Designing a nanobody against a DinB-like protein

The target is a DinB-like domain-containing protein from Bacteroidota: MTIAAVITDVSNTLIDTFSTIDTWFEKDGNLRAYRPVHNGWTIDEILEHIGLTNHYLLILIEKAATKAVANIQQADLANELANHTFQHEKLATIGQHQSFTWIRPEHMEPKGINASTEVRQQLKTQVQQCLHTLHRLSGGEGVLYKTTMSVNGLGKLNVYEYIYFLAQHGRRHITQMEKNEMAFHSVIK

The starting nanobody, numbered sequentially along its chain, is: QVQLQESGGGSVQAGGSLTLSCAASGYTSNDIIIGWFRQAPGKENEGVAAIALSNGRTTYADSVKGRFTISRDNAKDTVYLRMNSLKPEDTAIYYCASSRMPFLTRDAFDYWGQGTQVTVSS

The predicted pose of the binder on its target:
Amino acid sequence: MTIAAVITDVSNTLIDTFSTIDTWFEKDGNLRAYRPVHNGWTIDEILEHIGLTNHYLLILIEKAATKAVANIQQADLANELANHTFQHEKLATIGQHQSFTWIRPEHMEPKGINASTEVRQQLKTQVQQCLHTLHRLSGGEGVLYKTTMSVNGLGKLNVYEYIYFLAQHGRRHITQMEKNEMAFHSVIK
Amino acid sequence: QVQLQESGGGSVQAGGSLTLSCAASGYTSNDIIIGWFRQAPGKENEGVAAIALSNGRTTYADSVKGRFTISRDNAKDTVYLRMNSLKPEDTAIYYCASSRMPFLTRDAFDYWGQGTQVTVSS
């Protein structure tokens, strides 16, 4: 897979994922506030959590992008591009709800205090930032820095893989919200 | 300012055990994560284990899962790394570090201790 094809795939996955997430803000208020059994999150809480996680992932993505750009002068980009890999299959497992356990400190737990409109705008801004970073790295420069991600045995990720990870995290929570919706409709019948 | 001091390093035979301690102070909230990292000669710094001080949730690198246990003393500002079934490959300088991010990656961690040497002989 060429780096241009990777960048296109990451961009499309990001846009598709967060366009789908955006539709959940339009769901009925009773559905969005429904708390499933076993102390689960409501849809509004899941949406807030996506924004919290994106916030911290973007700090890492921007650090990695800055380091990748700093490496341009000293790197053989053509050689790095010829030898690049993309961990598509491993990253796709992140998108499956309950495929692995996250470390989740208390400040990453949703508190239910952010307004739905604030969260919706936060997600849009975060996606725009990811797309801007992909554009900035459109020559494949994002392969020039890798750092370890210990989630689900992923090993080292380049900048494009980090952005794909962000999108896949969003996908796992789409599945979670779909399960909440099914549970809600089972109760009101 | 967060301050971190490791202790408990030393030499052991393969198959042996050690427990490392990280004395953590100077944090102003419980929203921090304490992680252990290690660096062997000629190798990159790698994450080993982390614990969220707010709720005790943990994560481990695959290479140590089942052999190492990270824990904390709720009454004290101390995090422990219990290392069992040690292998020569575990030989490294071990660093304690702190972060507000739940990712066991070097770039996520802001404050670092000075390190403690662990040597595992065959």
């Amino acid at each position: 897979m060429t780096i241009a094809a990777v960048i296109t795939d990451v961009s499309n996955t990001l846009i598709d994922t967060f366009s789908t997430i955006d539709t959940w803000f339009e769901k009925d208020g009773n559905l969005r506030a429904y708390r499933p059994v076993h102390n689960g999150w409501t849809i509004d809480e899941i949406l807030e959590h996506i924004g919290l996680t994106n916030h911290y992932l973007l700090i890492l993505i921007e650090k990695a992008a800055t380091k990748a750009v700093a490496n341009i002068q000293q790197a053989d980009l053509a050689n790095e591009l010829a030898n690049h890999t993309f961990q598509h299959e491993k990253l796709a497992t992140i998108g499956q709800h309950q495929s692995f356990t996250w470390i989740r400190p208390e400040h990453m737990e949703p508190k239910g205090i952010n307004a739905s409109t604030e969260v919706r705008q936060q997600l849009k801004t975060q996606v725009q930032q990811c797309l801007h970073t992909l554009h900035r790295l459109s020559g494949g420069e994002g392969v020039l820095y890798k750092t370890t991600m210990s989630v689900n045995g992923l090993g080292k990720l380049n900048v494009y893989e980090y952005i794909y990870f962000l999108a896949q995290h969003g996908r796992r929570h789409i599945t979670q919200m779909e399960k909440n919706e099914m549970a809600f409709h089972s109760v009101i019948k | 300012q967060v301050q971190l001091q490791e202790s408990g390093g030393g030499s052991v035979q393969a198959g042996g055990s050690l427990t490392l301690s990280c004395a953590a102070s100077g944090y102003t909230s419980n929203d921090i994560i304490i992680g252990w990292f290690r660096q062997a000669p000629g190798k990159e710094n790698e994450g080993v284990a982390a614990i969220a001080l707010s709720n005790g949730r943990t994560t481990y690198a695959d290479s140590v899962k089942g052999r190492f246990t990270i824990s904390r003393d709720n009454a004290k500002d101390t995090v422990y790394l219990r290392m069992n079934s040690l292998k020569p490959e575990d030989t490294a300088i071990y660093y304690c570090a702190s972060s507000r991010m739940p990712f066991l990656t070097r770039d996520a961690f802001d404050y670092w201790g000075q390190g403690t040497q662990v040597t595992v002989s065959s």

All structures and binding effects described here are computed predictions, and none has been measured.

Round 1. Nanobody Ala52, in CDR2, packs against target Ile103 and Pro105, while Arg106 in CDR3 has no steady partner. What does p.Ala52Val + p.Arg106Glu do?

Prediction: The modelled interface improves, and this variant becomes the parent sequence. Val52 meets the same two residues, perhaps filling the space more fully. Glu106 also lacks a steady partner, and neither edit can be credited alone.

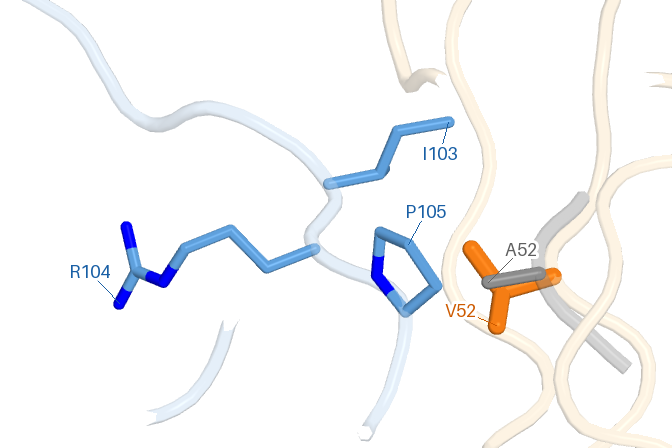
The p.Ala52Val edit beside target Ile103, Arg104 and Pro105, with the old side chain gray, the new one orange and target residues blue. Dashes in these pictures mark polar contacts in a single prediction; some don't hold up in repeat predictions, and the text doesn't count them.

Round 2. Ile33 in CDR1 rests on target Pro105, which Val52 also touches. How does p.Ile33Leu + p.Val52Phe fare?

Prediction: Binding is far less likely, by the model, which finds no reliable pose. The phenylalanine ring may be too bulky here, though Leu33 could contribute.

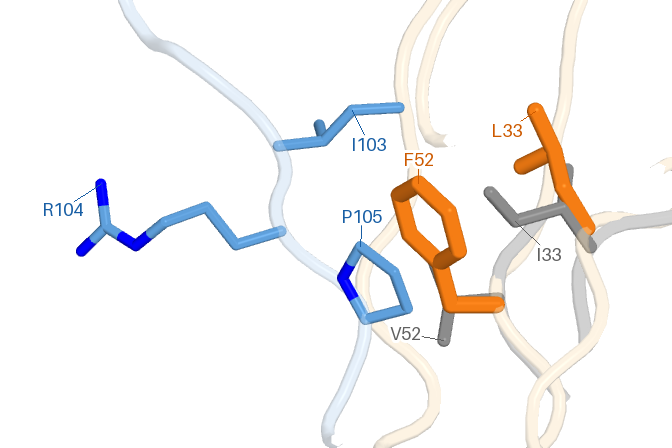
The p.Ile33Leu + p.Val52Phe edits near target Ile103, Arg104 and Pro105.

Round 3. Thr59 in CDR2 touches target Ile103, and Arg100 in CDR3 lies against target His107, hydrogen-bonding to it through the backbone. What follows from p.Thr59Ser + p.Arg100Ser?

Prediction: Predicted affinity decreases sharply. Ser59 still reaches Ile103 and Ser100 keeps the backbone bond, but the packing on His107 disappears, a possible cost of the shorter side chain.

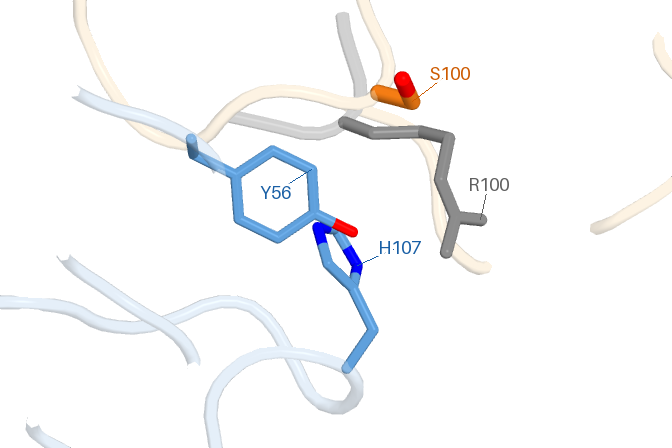
The p.Arg100Ser edit with target Tyr56 and His107.

Round 4. Asp31 in CDR1 packs along target Pro105, Glu106 and His107, hydrogen-bonding to the last two. Ser54 in CDR2 only grazes that glutamate. What about p.Asp31Ala + p.Ser54Val?

Prediction: The modelled interface deteriorates severely, leaving no trustworthy pose. Alanine cannot form side-chain hydrogen bonds, which makes position 31 the likelier cause.

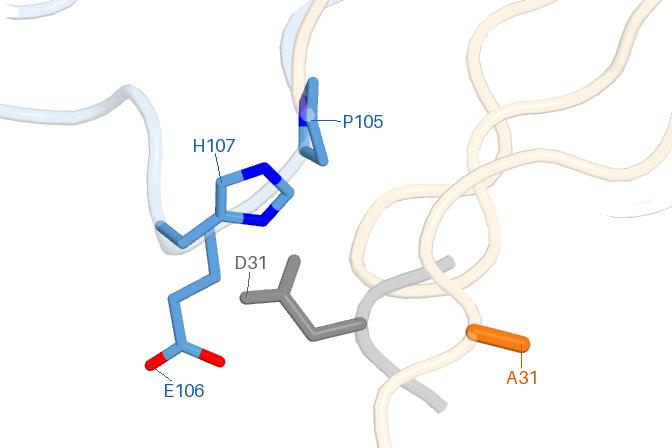
The p.Asp31Ala edit, overlaid on the parent pose, with target Pro105, Glu106 and His107.

Round 5. Phe103 in CDR3 sits among target Tyr56, Leu57, Leu60, Trp102 and Met149, and Thr59 touches target Ile103. What is the effect of p.Thr59Ser + p.Phe103Tyr?

Prediction: The pair is predicted to weaken binding. Ser59 keeps its contact, while Tyr103 trades target Tyr56 for Val151. A hydroxyl may fit poorly in these hydrophobic surroundings.

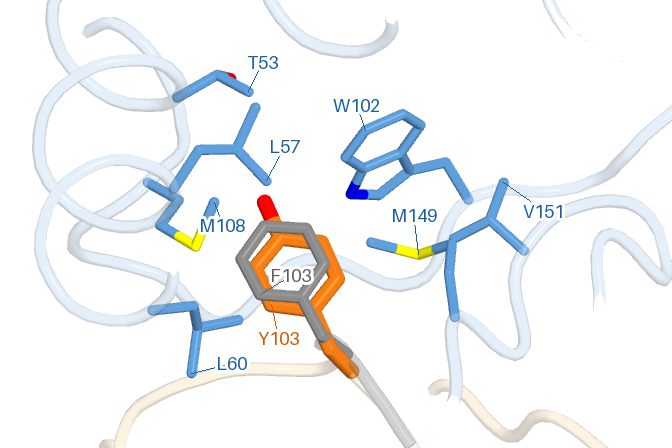
The p.Phe103Tyr edit among target Leu57, Leu60, Trp102, Met149 and Val151.

Round 6. Thr105 in CDR3 hydrogen-bonds to target Thr147 and the backbone of Thr148, and Ile33 rests on target Pro105. Where does p.Ile33Asn + p.Thr105Leu lead?

Prediction: This variant is much less likely to bind, by the model, and cannot be placed with confidence. Polar asparagine may be a poor partner for the proline ring, or leucine the wrong shape for position 105.

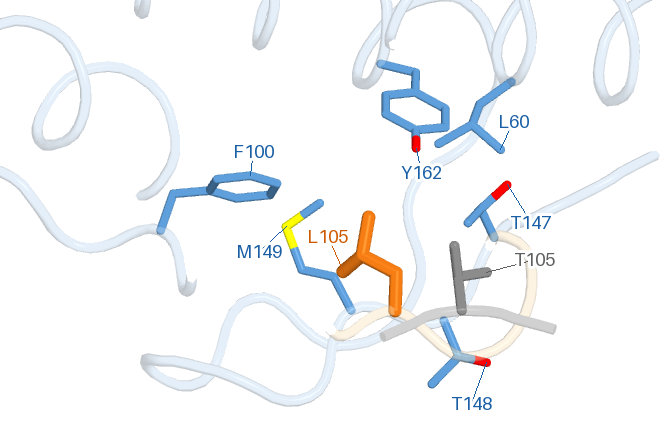
The p.Thr105Leu edit near target Leu60, Thr147, Thr148, Met149 and Tyr162.

Round 7. The parent still has Thr59 on target Ile103 and Thr105 bonded to target Thr147 and Thr148. What does p.Thr59Gln + p.Thr105Ile do?

Prediction: Predicted affinity increases, and both edits enter the parent sequence. The longer Gln59 keeps Ile103, reaches target Val151 and hydrogen-bonds to the backbone of target Thr101. Ile105 exchanges its polar bonds for packing on target Thr147 and Met149, so those bonds appear dispensable.

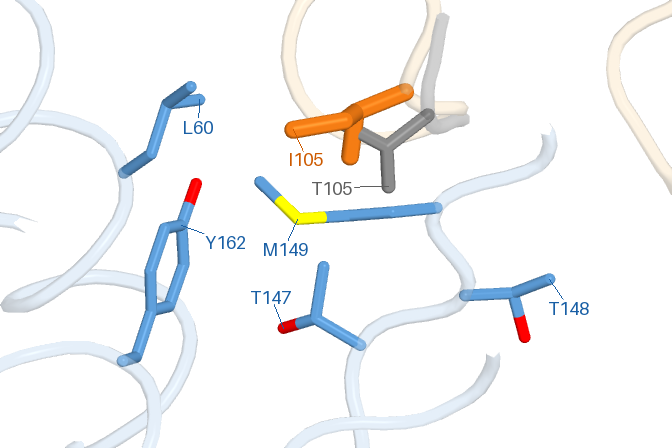
The p.Thr105Ile edit near target Leu60, Thr147, Thr148, Met149 and Tyr162.

Round 8. Arg57 in CDR2 forms a salt bridge with target Glu109 but lies near the positive target Arg104. Asp107 in CDR3 forms one with target Lys67 and hydrogen-bonds to target Lys63 and Tyr145. How does p.Arg57Ser + p.Asp107Asn compare?

Prediction: Predicted affinity is about the same, and the parent stays. Ser57 bonds to the Arg104 backbone, and Asn107 hydrogen-bonds to all three former partners. These bonds and the relieved repulsion may offset the lost salt bridges.

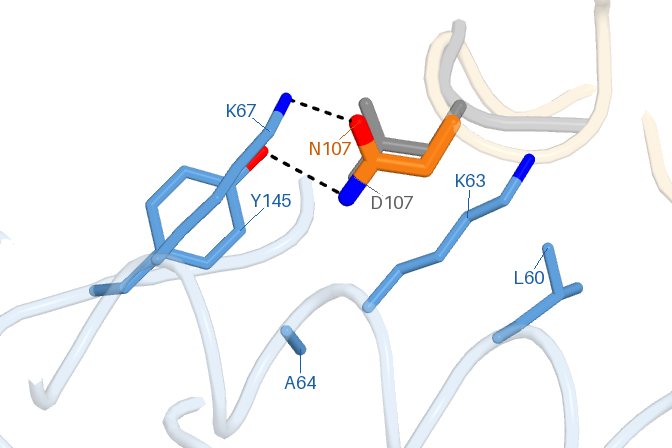
The p.Asp107Asn edit with target Lys63, Lys67 and Tyr145.

Round 9. Asp31 bonds to target Glu106 and His107, and Val52 packs on target Ile103 and Pro105. What happens with p.Asp31Ile + p.Val52Tyr?

Prediction: The edits are predicted to weaken binding greatly, and no credible pose emerges. Lost hydrogen bonding at 31 or crowding at 52 could each explain it.

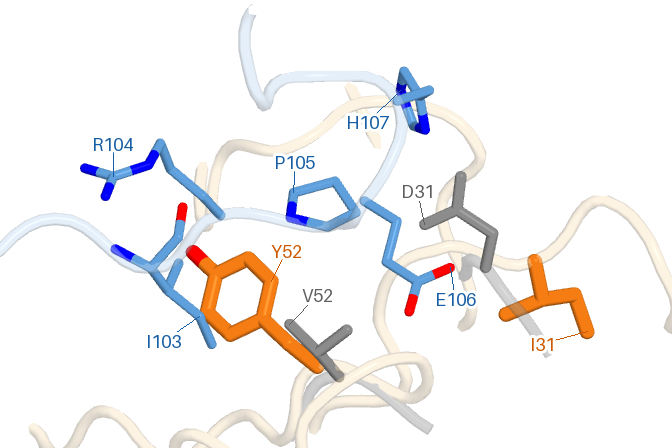
The p.Asp31Ile + p.Val52Tyr edits, overlaid on the parent pose, along target Ile103 to His107.

Round 10. Thr58 in CDR2 brushes target Ile103, while Phe103 contacts target Tyr56, Leu57, Leu60 and Trp102. What comes of p.Thr58Phe + p.Phe103Val?

Prediction: The modelled interface deteriorates markedly. Phe58 adds no real contact, and Val103 retains only Trp102, probably being too small to span the hydrophobic patch.

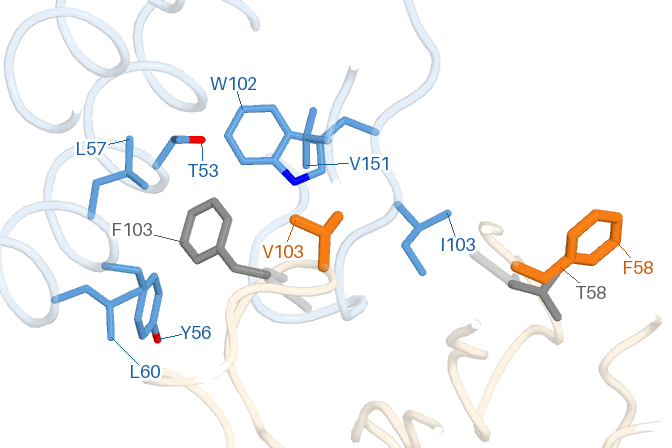
The p.Thr58Phe + p.Phe103Val edits with target Tyr56, Leu57, Leu60, Trp102 and Ile103.

Round 11. In CDR3, Leu104 lightly touches target Thr148, Ser150 and Val151, and Ala108 packs on target Leu60. How does p.Leu104Glu + p.Ala108Phe fare?

Prediction: Predicted affinity decreases steeply, although Glu104 forms a backbone bond with Ser150 and Phe108 still meets Leu60. The contacts offer little explanation, but an unpaired charge at 104 may be costly.

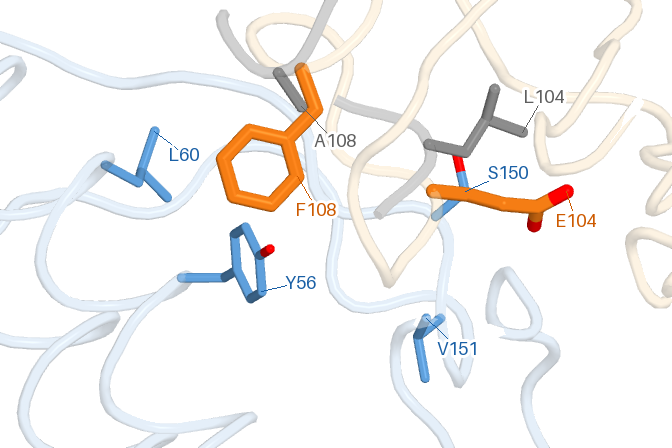
The p.Leu104Glu + p.Ala108Phe edits near target Tyr56, Leu60, Ser150 and Val151.

Round 12. Val52 packs on target Ile103 and Pro105, and Gln59 engages target Thr101, Ile103 and Val151. What if p.Val52Ala + p.Gln59Thr restores the starting residues?

Prediction: Binding is less likely, by the model. Ala52 touches only Pro105 and Thr59 only Ile103. This suggests that at least one of the two larger side chains is useful.

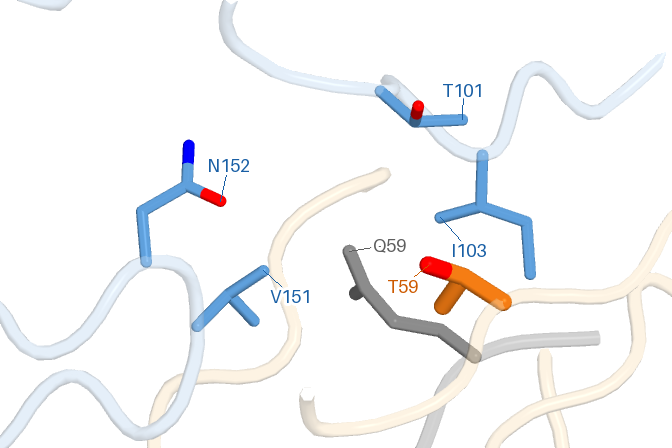
The p.Gln59Thr edit with target Thr101, Ile103, Val151 and Asn152.

Round 13. Asp31 and Val52 together cover target Ile103 and Pro105 to His107. What does p.Asp31Leu + p.Val52Thr do?

Prediction: The modelled interface deteriorates badly, and the nanobody shifts position. Leu31 has no stable partner, and Thr52 merely grazes His107. Swapping the polar and hydrophobic roles of these positions seems to loosen their hold on the target loop.

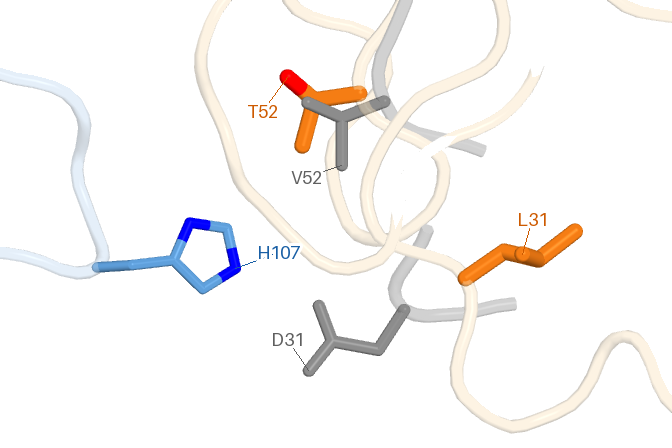
The p.Asp31Leu + p.Val52Thr edits near target His107, with parent and variant superimposed.

Round 14. Asp31 hydrogen-bonds to target Glu106 and His107, and Leu104 skims target Thr148, Ser150 and Val151. What is the result of p.Asp31Glu + p.Leu104Arg?

Prediction: A large decrease in affinity is predicted. Glu31 loses the hydrogen bonds yet stays near the negative Glu106, so aspartate's length seems to matter. Arg104 bonds to the Ser150 backbone, but its charge may be unwelcome there.

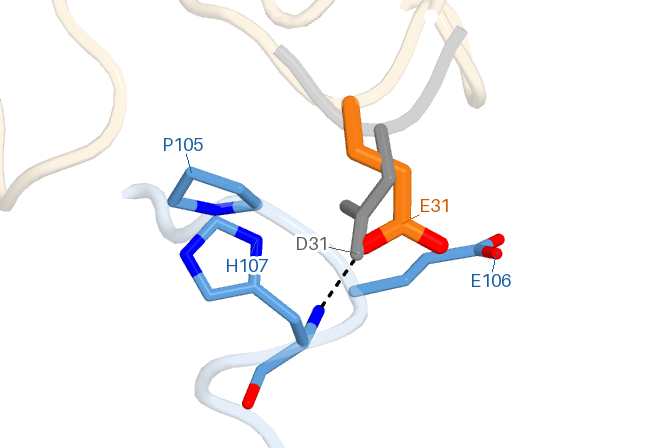
The p.Asp31Glu edit with target Pro105, Glu106 and His107.

Round 15. Ala50 in CDR2 makes slight contact with target Ile103, and Ala108 rests on target Leu60. How about p.Ala50Pro + p.Ala108Val?

Prediction: The variant is far less likely to bind, by the model, and its pose is uncertain. Proline may distort the nanobody strand, though valine's extra bulk could also matter.

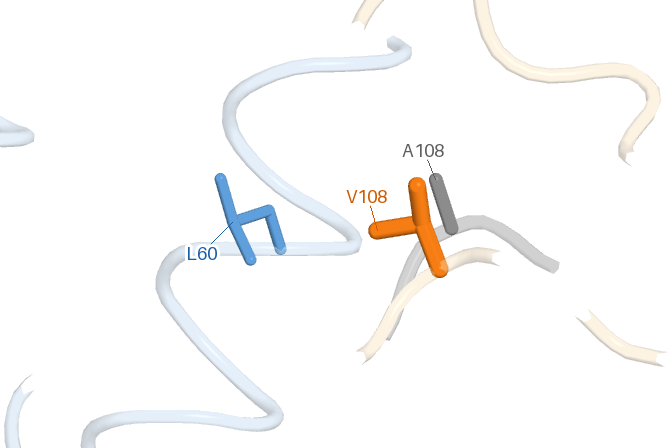
The p.Ala108Val edit beside target Leu60.

Round 16. Arg57 pairs with target Glu109 near target Arg104, and Ala108 touches target Leu60. What follows from p.Arg57Met + p.Ala108Phe?

Prediction: The edits are predicted to weaken binding. Met57 gives up the salt bridge to pack on target Ile103 and Arg104. Phe108 keeps Leu60, but nanobody Met101 loses it, hinting at crowding.

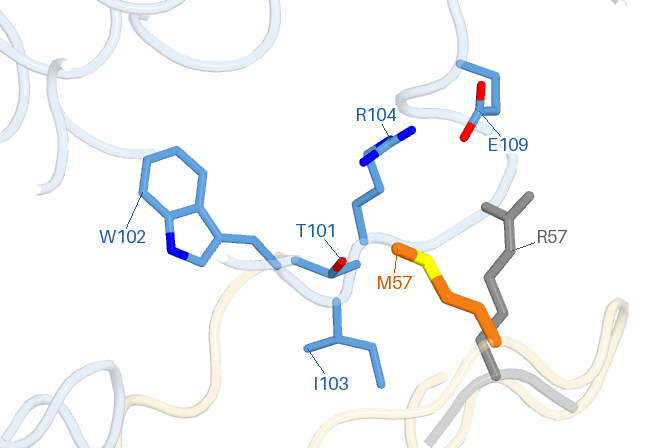
The p.Arg57Met edit near target Ile103, Arg104 and Glu109.

Round 17. Pro102 in CDR3 packs only on target Met108, and Leu104 lies loosely by target Thr148, Ser150 and Val151. What does p.Pro102Phe + p.Leu104Phe do?

Prediction: The pair is predicted to strengthen binding and is carried forward. Phe102 contacts target Thr53, Tyr56, Leu57, Leu60 and Met108. Phe104 packs on target Phe100, Trp102, Met149, Val151 and Phe165, with a backbone bond to Ser150. The rings probably fill hydrophobic space left open before, although neither is tested alone.

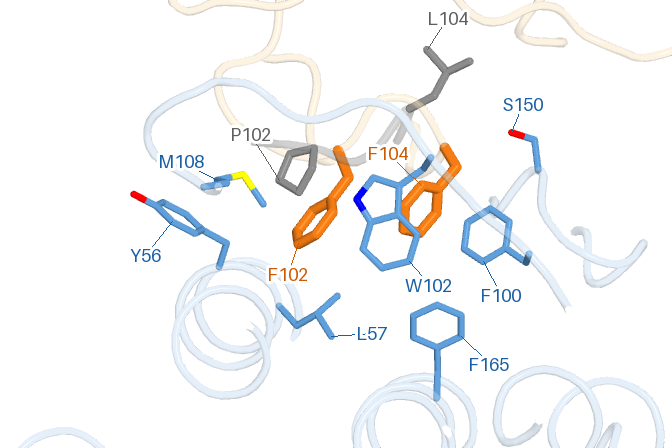
The p.Pro102Phe + p.Leu104Phe edits among target Tyr56, Leu57, Phe100, Trp102, Met108, Ser150 and Phe165.

The best design carries p.Ala52Val + p.Thr59Gln + p.Pro102Phe + p.Leu104Phe + p.Thr105Ile + p.Arg106Glu. Its interface is modelled with confidence, and it is predicted to bind far better than the starting nanobody.

Its sequence is: QVQLQESGGGSVQAGGSLTLSCAASGYTSNDIIIGWFRQAPGKENEGVAAIVLSNGRTQYADSVKGRFTISRDNAKDTVYLRMNSLKPEDTAIYYCASSRMFFFIEDAFDYWGQGTQVTVSS

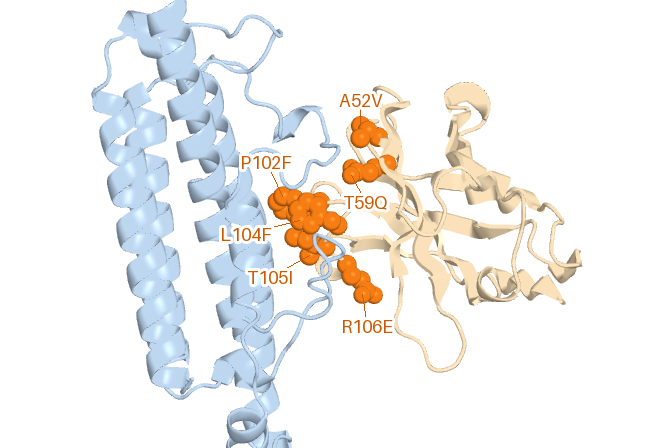
The final complex, with the target pale blue, the nanobody pale orange and side chains that differ from the start as orange spheres.

Against this target, the predictions favor a hydrophobic CDR3: Met101, phenylalanines at 102 to 104, and Ile105. These cover the target's helical face around Tyr56, Leu57 and Leu60 and the neighboring Trp102, Met149 and Phe165. At the edge, nanobody Glu106 and Asp107 hydrogen-bond to target Tyr145, Thr147 and Thr148.

Along the target loop from Thr101 to Glu109, the predictions favor a short hydrogen-bonding Asp31, compact hydrophobic Ile33 and Val52, and a Gln59 long enough to reach the target backbone. Arg100 is worth keeping, while nanobody positions 57 and 107 tolerate serine and asparagine together.

The predictions argue against replacing Asp31 or Ile33, aromatic rings at 52, valine or tyrosine at 103, charge at 104, proline at 50 and enlarging Ala108. Because every edit comes paired with another, each of these preferences remains an inference.